The target is a Rap1a/Tai family immunity protein from Pseudomonas.

Target sequence: MNMDFKAACLMTFATFLPCAASAAELAPGVLDAQWLVKNCGSVPQDSSVKPSGIGAAAEAGACIGYLGALAETAPILNRVVPANAQVCTQGQVSPAGLARVVLDYIKRRPAVAGDPRLVVSLAALSEKYPCR

Starting minibinder sequence: NNVFSEFIQAALFDFLILLILAILFSDDDSVIDSFKRIVKKLSPANKAYAIRILKKFARKNEDNDDIQDKIKELIKIIKDSS

All structures and outcomes here are computed predictions, and none has been confirmed by experiment.

## Mutant 1

Q: What happens when the starting binder takes D14M in helix 1 and Y49K in helix 3?

A: The modelled interaction gets far weaker, and the mutant cannot be placed reliably on the target. Binder Asp14 had a hydrogen bond to target Tyr66 and a salt bridge with Arg117, neither of which methionine can reproduce. Binder Tyr49 lay against target Ala27 and Leu31 and hydrogen-bonded to the Gly114 backbone. Either loss could be responsible, and the starting design is kept.

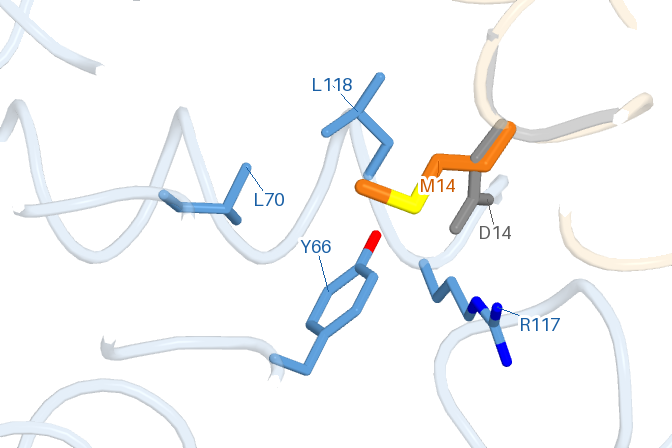
D14M, overlaid on the earlier pose near target Tyr66 and Arg117, with the old side chain gray, the new one orange and target residues blue. Only one of the repeated predictions is pictured each time, with dashes for its possible hydrogen bonds; the text goes by what most predictions agree on, which may be fewer bonds.

## Mutant 2

Q: How does the binder fare with A45M and I53F, both in helix 3?

A: The pair is predicted to diminish binding greatly. Binder Met45 reaches target Leu26, as does binder Arg52, while Phe53 keeps isoleucine's contact with target Pro116 and adds Val119. However, the binder moves, and its Ser26 loses hold of target Val80. The bulkier side chains may gain their contacts at the cost of the overall fit.

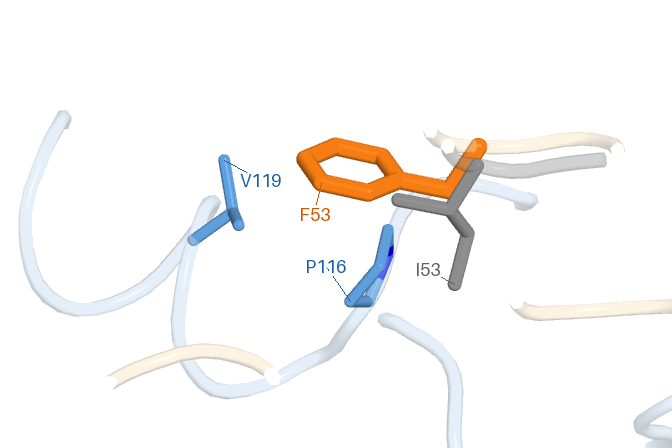
I53F beside target Pro116 and Val119.

## Mutant 3

Q: What do A10S and L21V, both in helix 1, do?

A: The mutant is less likely to bind, by the model. Binder Ser10, like alanine, only grazes target Val30, Leu31 and Arg117. Val21 keeps leucine's contact with target Val81 and adds Pro82, but binder Ser26 no longer rests against target Val80. The shorter, branched valine may seat this stretch of helix less well, though its effect is not isolated.

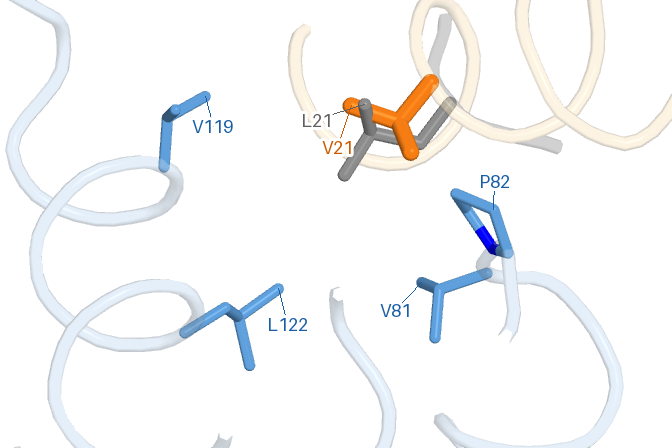
L21V among target Val81, Pro82, Val119 and Leu122.

## Mutant 4

Q: What follows from A10V and F25Y in helix 1?

A: The modelled interaction becomes much weaker. Binder Val10 presses against target Leu31, which alanine only brushed, and Tyr25 meets target Pro82 as phenylalanine did. The binder settles differently, perhaps to accommodate the added bulk, but the contacts do not explain so large a drop.

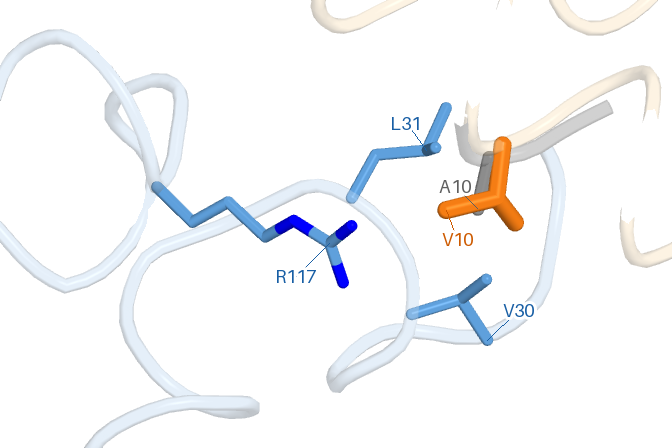
A10V near target Val30, Leu31 and Arg117.

## Mutant 5

Q: How do L21E and F25L, a turn apart in helix 1, affect the binder?

A: They are predicted to diminish binding sharply, leaving no dependable bound arrangement. Binder Leu21 and Phe25 covered target Val81 and Pro82, a nonpolar patch on a loop. Glutamate would bring a charge to that patch, which is probably costly, while leucine at 25 gives up the broad ring that lay against the proline.

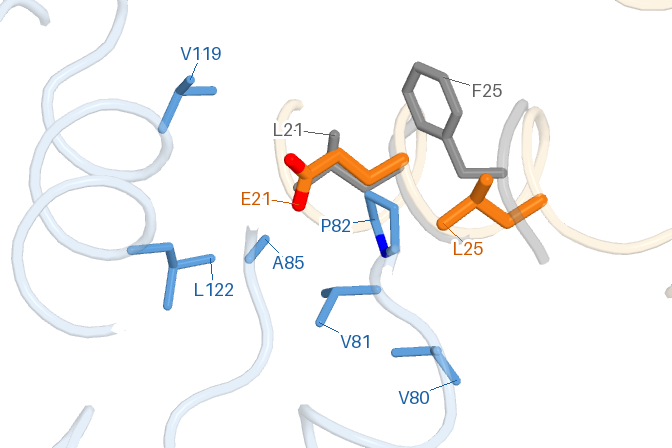
L21E and F25L, overlaid on the earlier pose near target Val80, Val81 and Pro82.

## Mutant 6

Q: What about L21R in helix 1 with N46D in helix 3?

A: By the model, this mutant is far less likely to bind, and its position on the target is uncertain. Binder Asn46 only skimmed target Leu26 and Leu31, whereas Leu21 sat against Val81. Together with the glutamate result, this suggests that position 21 takes poorly to either charge, although both came with a second change.

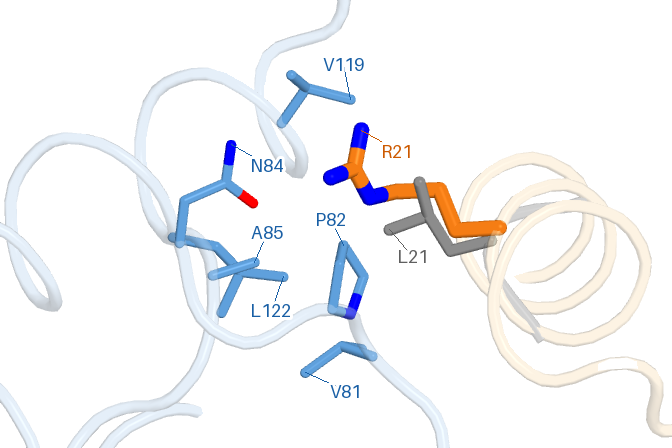
L21R, overlaid on the earlier pose near target Val81, Pro82 and Val119.

## Mutant 7

Q: What happens when L21V is paired with Y49F in helix 3?

A: The modelled interaction weakens greatly. Binder Val21 still touches target Val81. Phe49 keeps target Leu31 and trades Ala27 for Leu26, but without a hydroxyl it loses the hydrogen bond to the Gly114 backbone. The binder repositions, bringing its Arg52 against target Leu26. That hydrogen bond may help hold helix 3 in place, though L21V could share the blame.

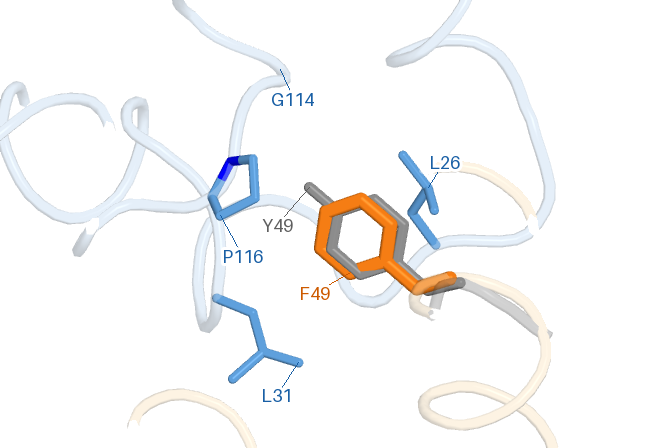
Y49F near target Leu26, Leu31 and Gly114, with the old binder overlaid on the new pose.

## Mutant 8

Q: How does D14M fare alongside F25R, also in helix 1?

A: Predicted binding falls steeply, with no trustworthy placement of the binder. Methionine again removes the carboxylate that binder Asp14 offered to target Tyr66 and Arg117. Arginine at 25 also puts a flexible, charged side chain where a nonpolar ring met target Pro82. Both are plausible causes.

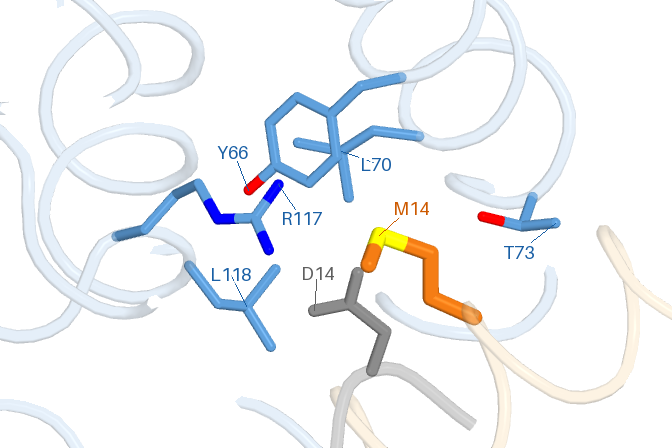
D14M with target Tyr66, Leu70, Arg117 and Leu118.

## Mutant 9

Q: What is the effect of L18M in helix 1 with N46D in helix 3?

A: The modelled interaction stays about the same, so the starting design remains the best design so far. Binder Met18 takes over leucine's nonpolar contact with target Leu77, and Asp46 only brushes Leu31. The binder moves, and its Ser26 gains a hydrogen bond to the target Arg79 backbone. N46D appears tolerable here, which points to L21R as the likelier problem in mutant 6.

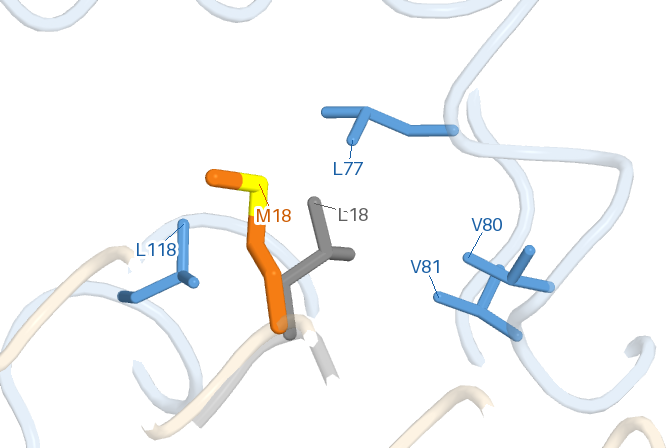
L18M beside target Leu77, Val81 and Leu118.

## Mutant 10

Q: What do L21Y and S26M in helix 1 do?

A: They are predicted to boost binding, and this mutant becomes the best design so far. Binder Tyr21 spans target Val81 and Pro82, where leucine met only Val81. Met26 stays against target Val80, though it gives up serine's hydrogen bond to that residue's backbone.

Further along the helix, binder Phe13 gains a contact with target Pro116, Asp14 with Leu118, and Ile17 with Val119. The larger side chains may cover the loop better and seat the whole helix more snugly, but neither change can be credited alone.

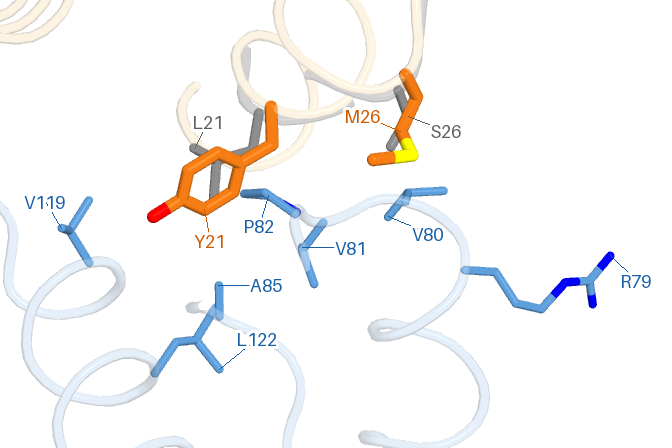
L21Y and S26M with target Val80, Val81, Pro82 and Val119.

## Mutant 11

Q: With Tyr21 and Met26 carried forward, what comes of D14Y and L18I in helix 1?

A: The mutant is much less likely to bind, by the model, which finds no convincing way to place it. Tyrosine at 14 is bulky and cannot replace the binder's salt bridge with target Arg117. Isoleucine at 18 branches close to the backbone and may not fit against target Leu77 and Leu118 as leucine does in the best design so far.

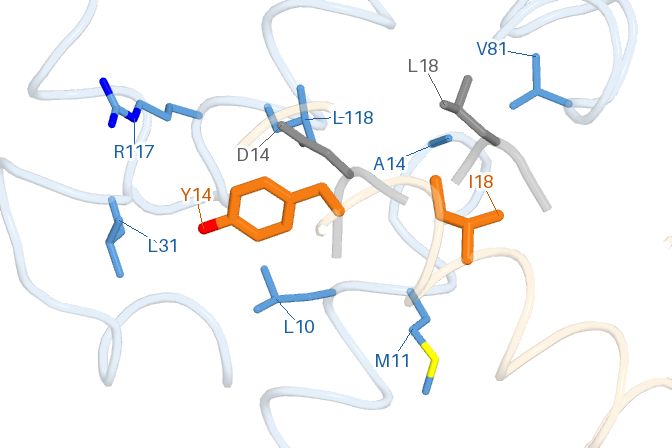
D14Y and L18I with target Leu31, Val81, Arg117 and Leu118.

## Mutant 12

Q: How does the binder respond to E6Q and M26R, near opposite ends of helix 1?

A: The modelled interaction gets stronger, and both changes pass into the best design so far. Binder Gln6 touches target Val30 just as glutamate did. Arg26 keeps the contact with target Val80 and adds hydrogen bonds to the backbone of Asn78 and Val81.

Arginine suits such a site because its long stem can lie on a nonpolar side chain while its tip donates hydrogen bonds to backbone carbonyls. These bonds are a likely source of the gain, though removing the charge at 6 may also help.

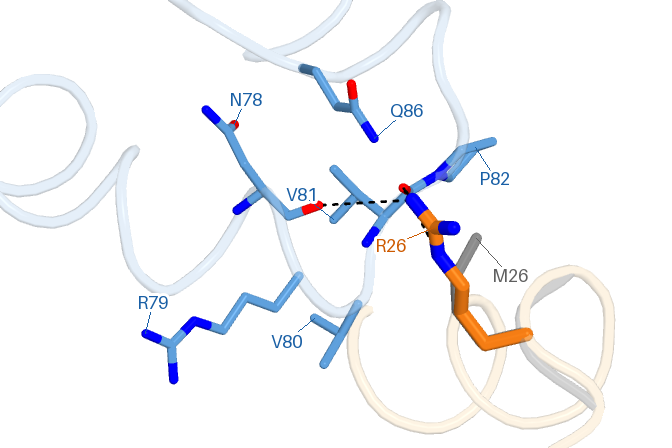
M26R with target Asn78, Val80 and Val81.

## Mutant 13

Q: Starting from the design with Gln6, Tyr21 and Arg26, what do D14V and L18S do?

A: They are predicted to diminish binding severely, and no reliable complex emerges. Valine at binder position 14 can neither hydrogen-bond to target Tyr66 nor pair with Arg117. Small, polar serine at 18 would leave target Leu77 and Leu118 less covered. The middle of helix 1 probably loses polar and nonpolar support together.

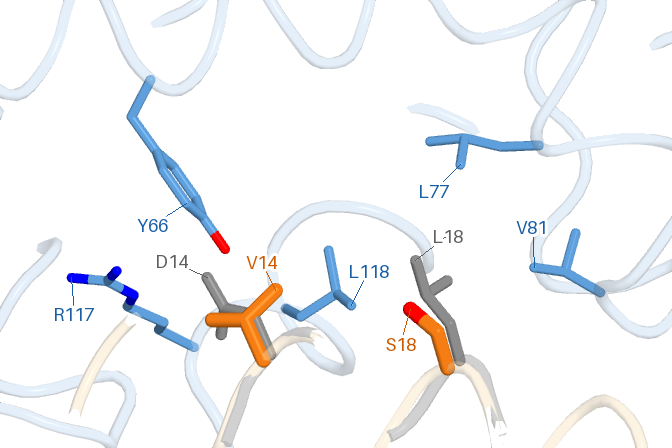
D14V and L18S, overlaid on the earlier pose near target Tyr66, Leu77, Arg117 and Leu118.

## Mutant 14

Q: What happens with histidine at two positions in helix 1, Y21H and F25H?

A: The modelled interaction gets weaker. Binder His21 still meets target Val81 and Pro82, and His25 still meets Pro82. With the partners unchanged, the difference may lie in the quality of contact, since histidine's smaller, more polar ring is a poorer match for this nonpolar loop surface.

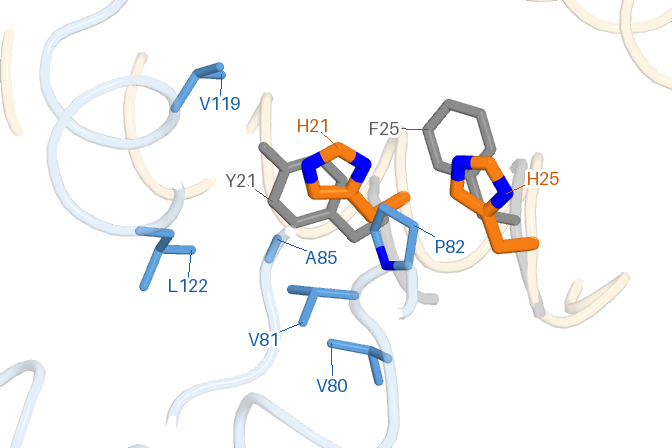
Y21H and F25H with target Val80, Val81 and Pro82.

## Mutant 15

Q: How do I17L and Y21F in helix 1 turn out?

A: By the model, binding becomes far less likely. Binder Leu17 keeps target Pro116 and Leu118 but misses Val119, which isoleucine reached, and the binder sits differently. Phe21 retains both of tyrosine's partners, target Val81 and Pro82. Isoleucine's shape may matter at 17, but the missing hydroxyl at 21 could also contribute.

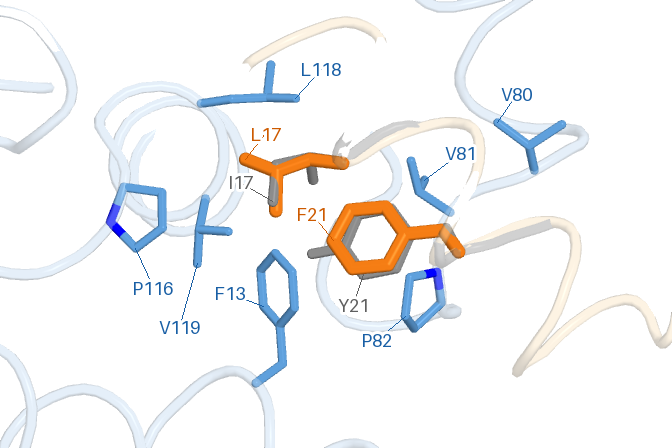
Y21F and I17L near target Val81, Pro82, Pro116 and Val119, with the old binder overlaid on the new pose.

## Mutant 16

Q: What results from F25H in helix 1 and Y49L in helix 3?

A: The modelled interaction is much weaker. Binder His25 remains against target Pro82. Leu49 holds only target Leu31, losing the Pro116 contact and Gly114 backbone hydrogen bond that tyrosine makes in the best design so far. Binder Ile17 also loses target Val119, and Arg26 loses its hydrogen bonds to the Asn78 and Val81 backbone. The pair seems to loosen the interface well beyond the changed sites.

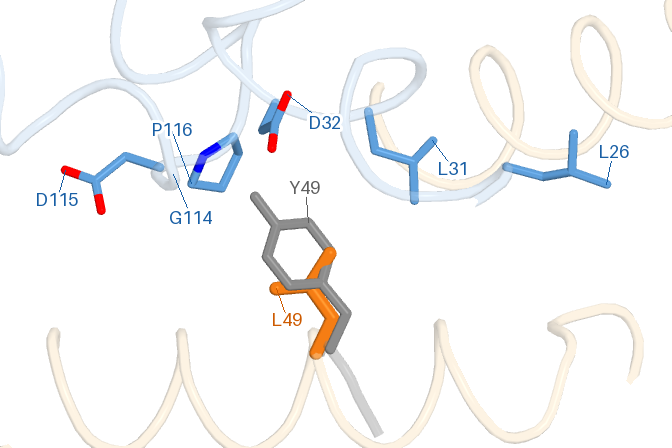
Y49L with target Leu31, Gly114 and Pro116.

## Mutant 17

Q: How does the binder fare with D14W in helix 1 and N46I in helix 3?

A: This pair is predicted to diminish binding greatly, and the binder's placement becomes unreliable. Tryptophan brings a large, uncharged ring to where binder Asp14 fitted among target Tyr66, Arg117 and Leu118. Isoleucine could in principle keep Asn46's contact with target Leu31, so D14W is the likelier cause.

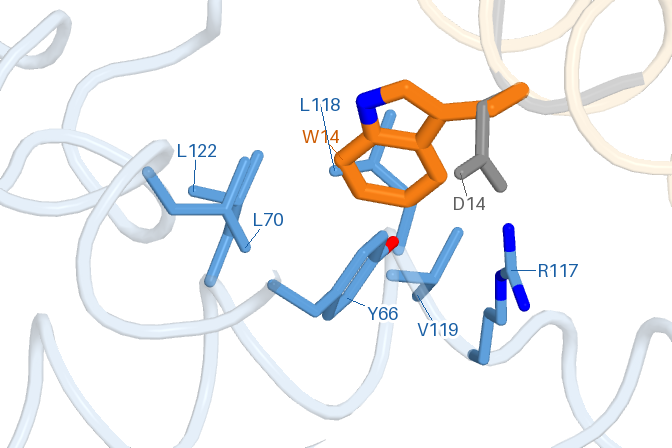
D14W, overlaid on the earlier pose near target Tyr66, Arg117 and Leu118.

## Mutant 18

Q: What do Q9R and D14L in helix 1 do?

A: The mutant is far less likely to bind, by the model, and has no well-defined position on the target. Binder Gln9 made only glancing contact with target Leu31. Leucine at 14 is fairly close to aspartate in size and shape but lacks its charge, which suggests that the bonds to target Tyr66 and Arg117 are what count. An effect of Q9R cannot be excluded.

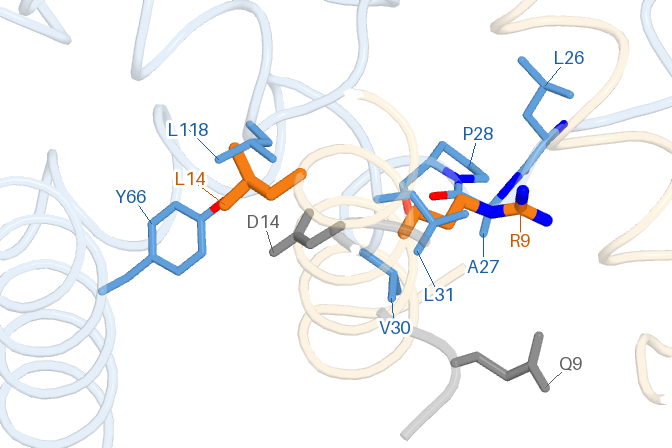
D14L and Q9R, overlaid on the earlier pose near target Val30, Leu31, Tyr66 and Leu118.

## Mutant 19

Q: What happens with Y21F in helix 1 and Y49F in helix 3, each removing a hydroxyl?

A: The modelled interaction weakens. Binder Phe21 keeps target Val81 and Pro82, and Phe49 keeps Leu31 and Pro116, but the hydrogen bond to the Gly114 backbone is gone. The binder moves, and its Ile17 loses target Val119. That last loss also occurred with Y21F in mutant 15, so I17L need not have caused it there. At least one of the two hydroxyls appears to help.

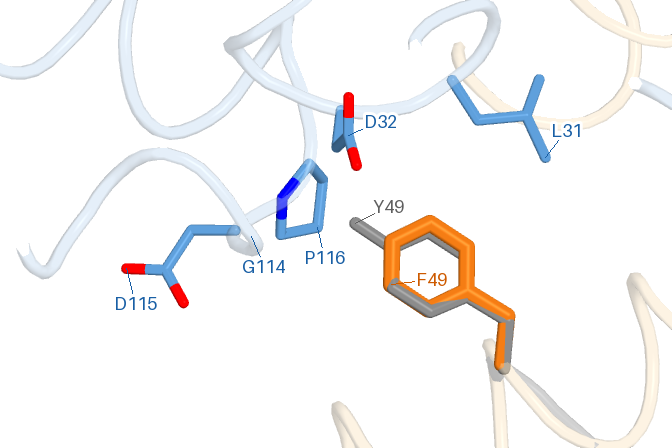
Y49F near target Leu31, Gly114 and Pro116, with the old binder overlaid on the new pose.

## What the target wants

The best design overall is mutant 12, which differs from the start by E6Q, L21Y and S26R. It is predicted to bind far better than the starting design, and its interface is modelled with confidence.

Final sequence: NNVFSQFIQAALFDFLILLIYAILFRDDDSVIDSFKRIVKKLSPANKAYAIRILKKFARKNEDNDDIQDKIKELIKIIKDSS

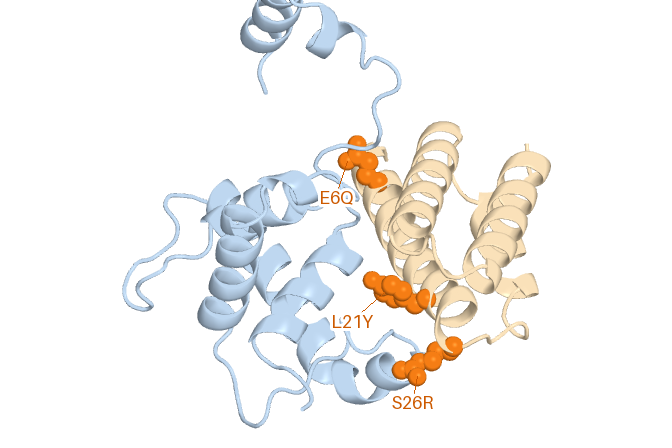
The whole final complex, with the target pale blue, the binder pale orange and the side chains that differ from the start as orange spheres.

The predictions favor aspartate at binder position 14, bonded to target Tyr66 and Arg117, with nonpolar side chains around it. Binder Phe13 lies on target Leu31 and Pro116, Ile17 on Pro116, Leu118 and Val119, and Leu18 on Leu77 and Leu118. Methionine also seems acceptable at 18.

At the target's Val80 to Pro82 loop, they favor large aromatic rings, with tyrosine at binder position 21 and phenylalanine at 25. Arginine at 26 adds hydrogen bonds to the target backbone. At the other end of helix 1, binder Gln6 rests on target Val30.

In helix 3, they favor tyrosine at 49, whose ring meets target Leu31 and Pro116 while its hydroxyl reaches the Gly114 backbone. Binder Ile53 adds to the cover on target Pro116, and Lys56 forms a salt bridge with Asp115.

Because the changes came in pairs, the cautions rest on patterns across mutants. The predictions argue most strongly against replacing binder Asp14 with an uncharged, hydrophobic side chain or putting a charge at 21. They also disfavor smaller side chains at 21, giving up Phe25 or Tyr49, and adding bulk at 10, 45 or 53, where new contacts came with a displaced binder and weaker predicted binding.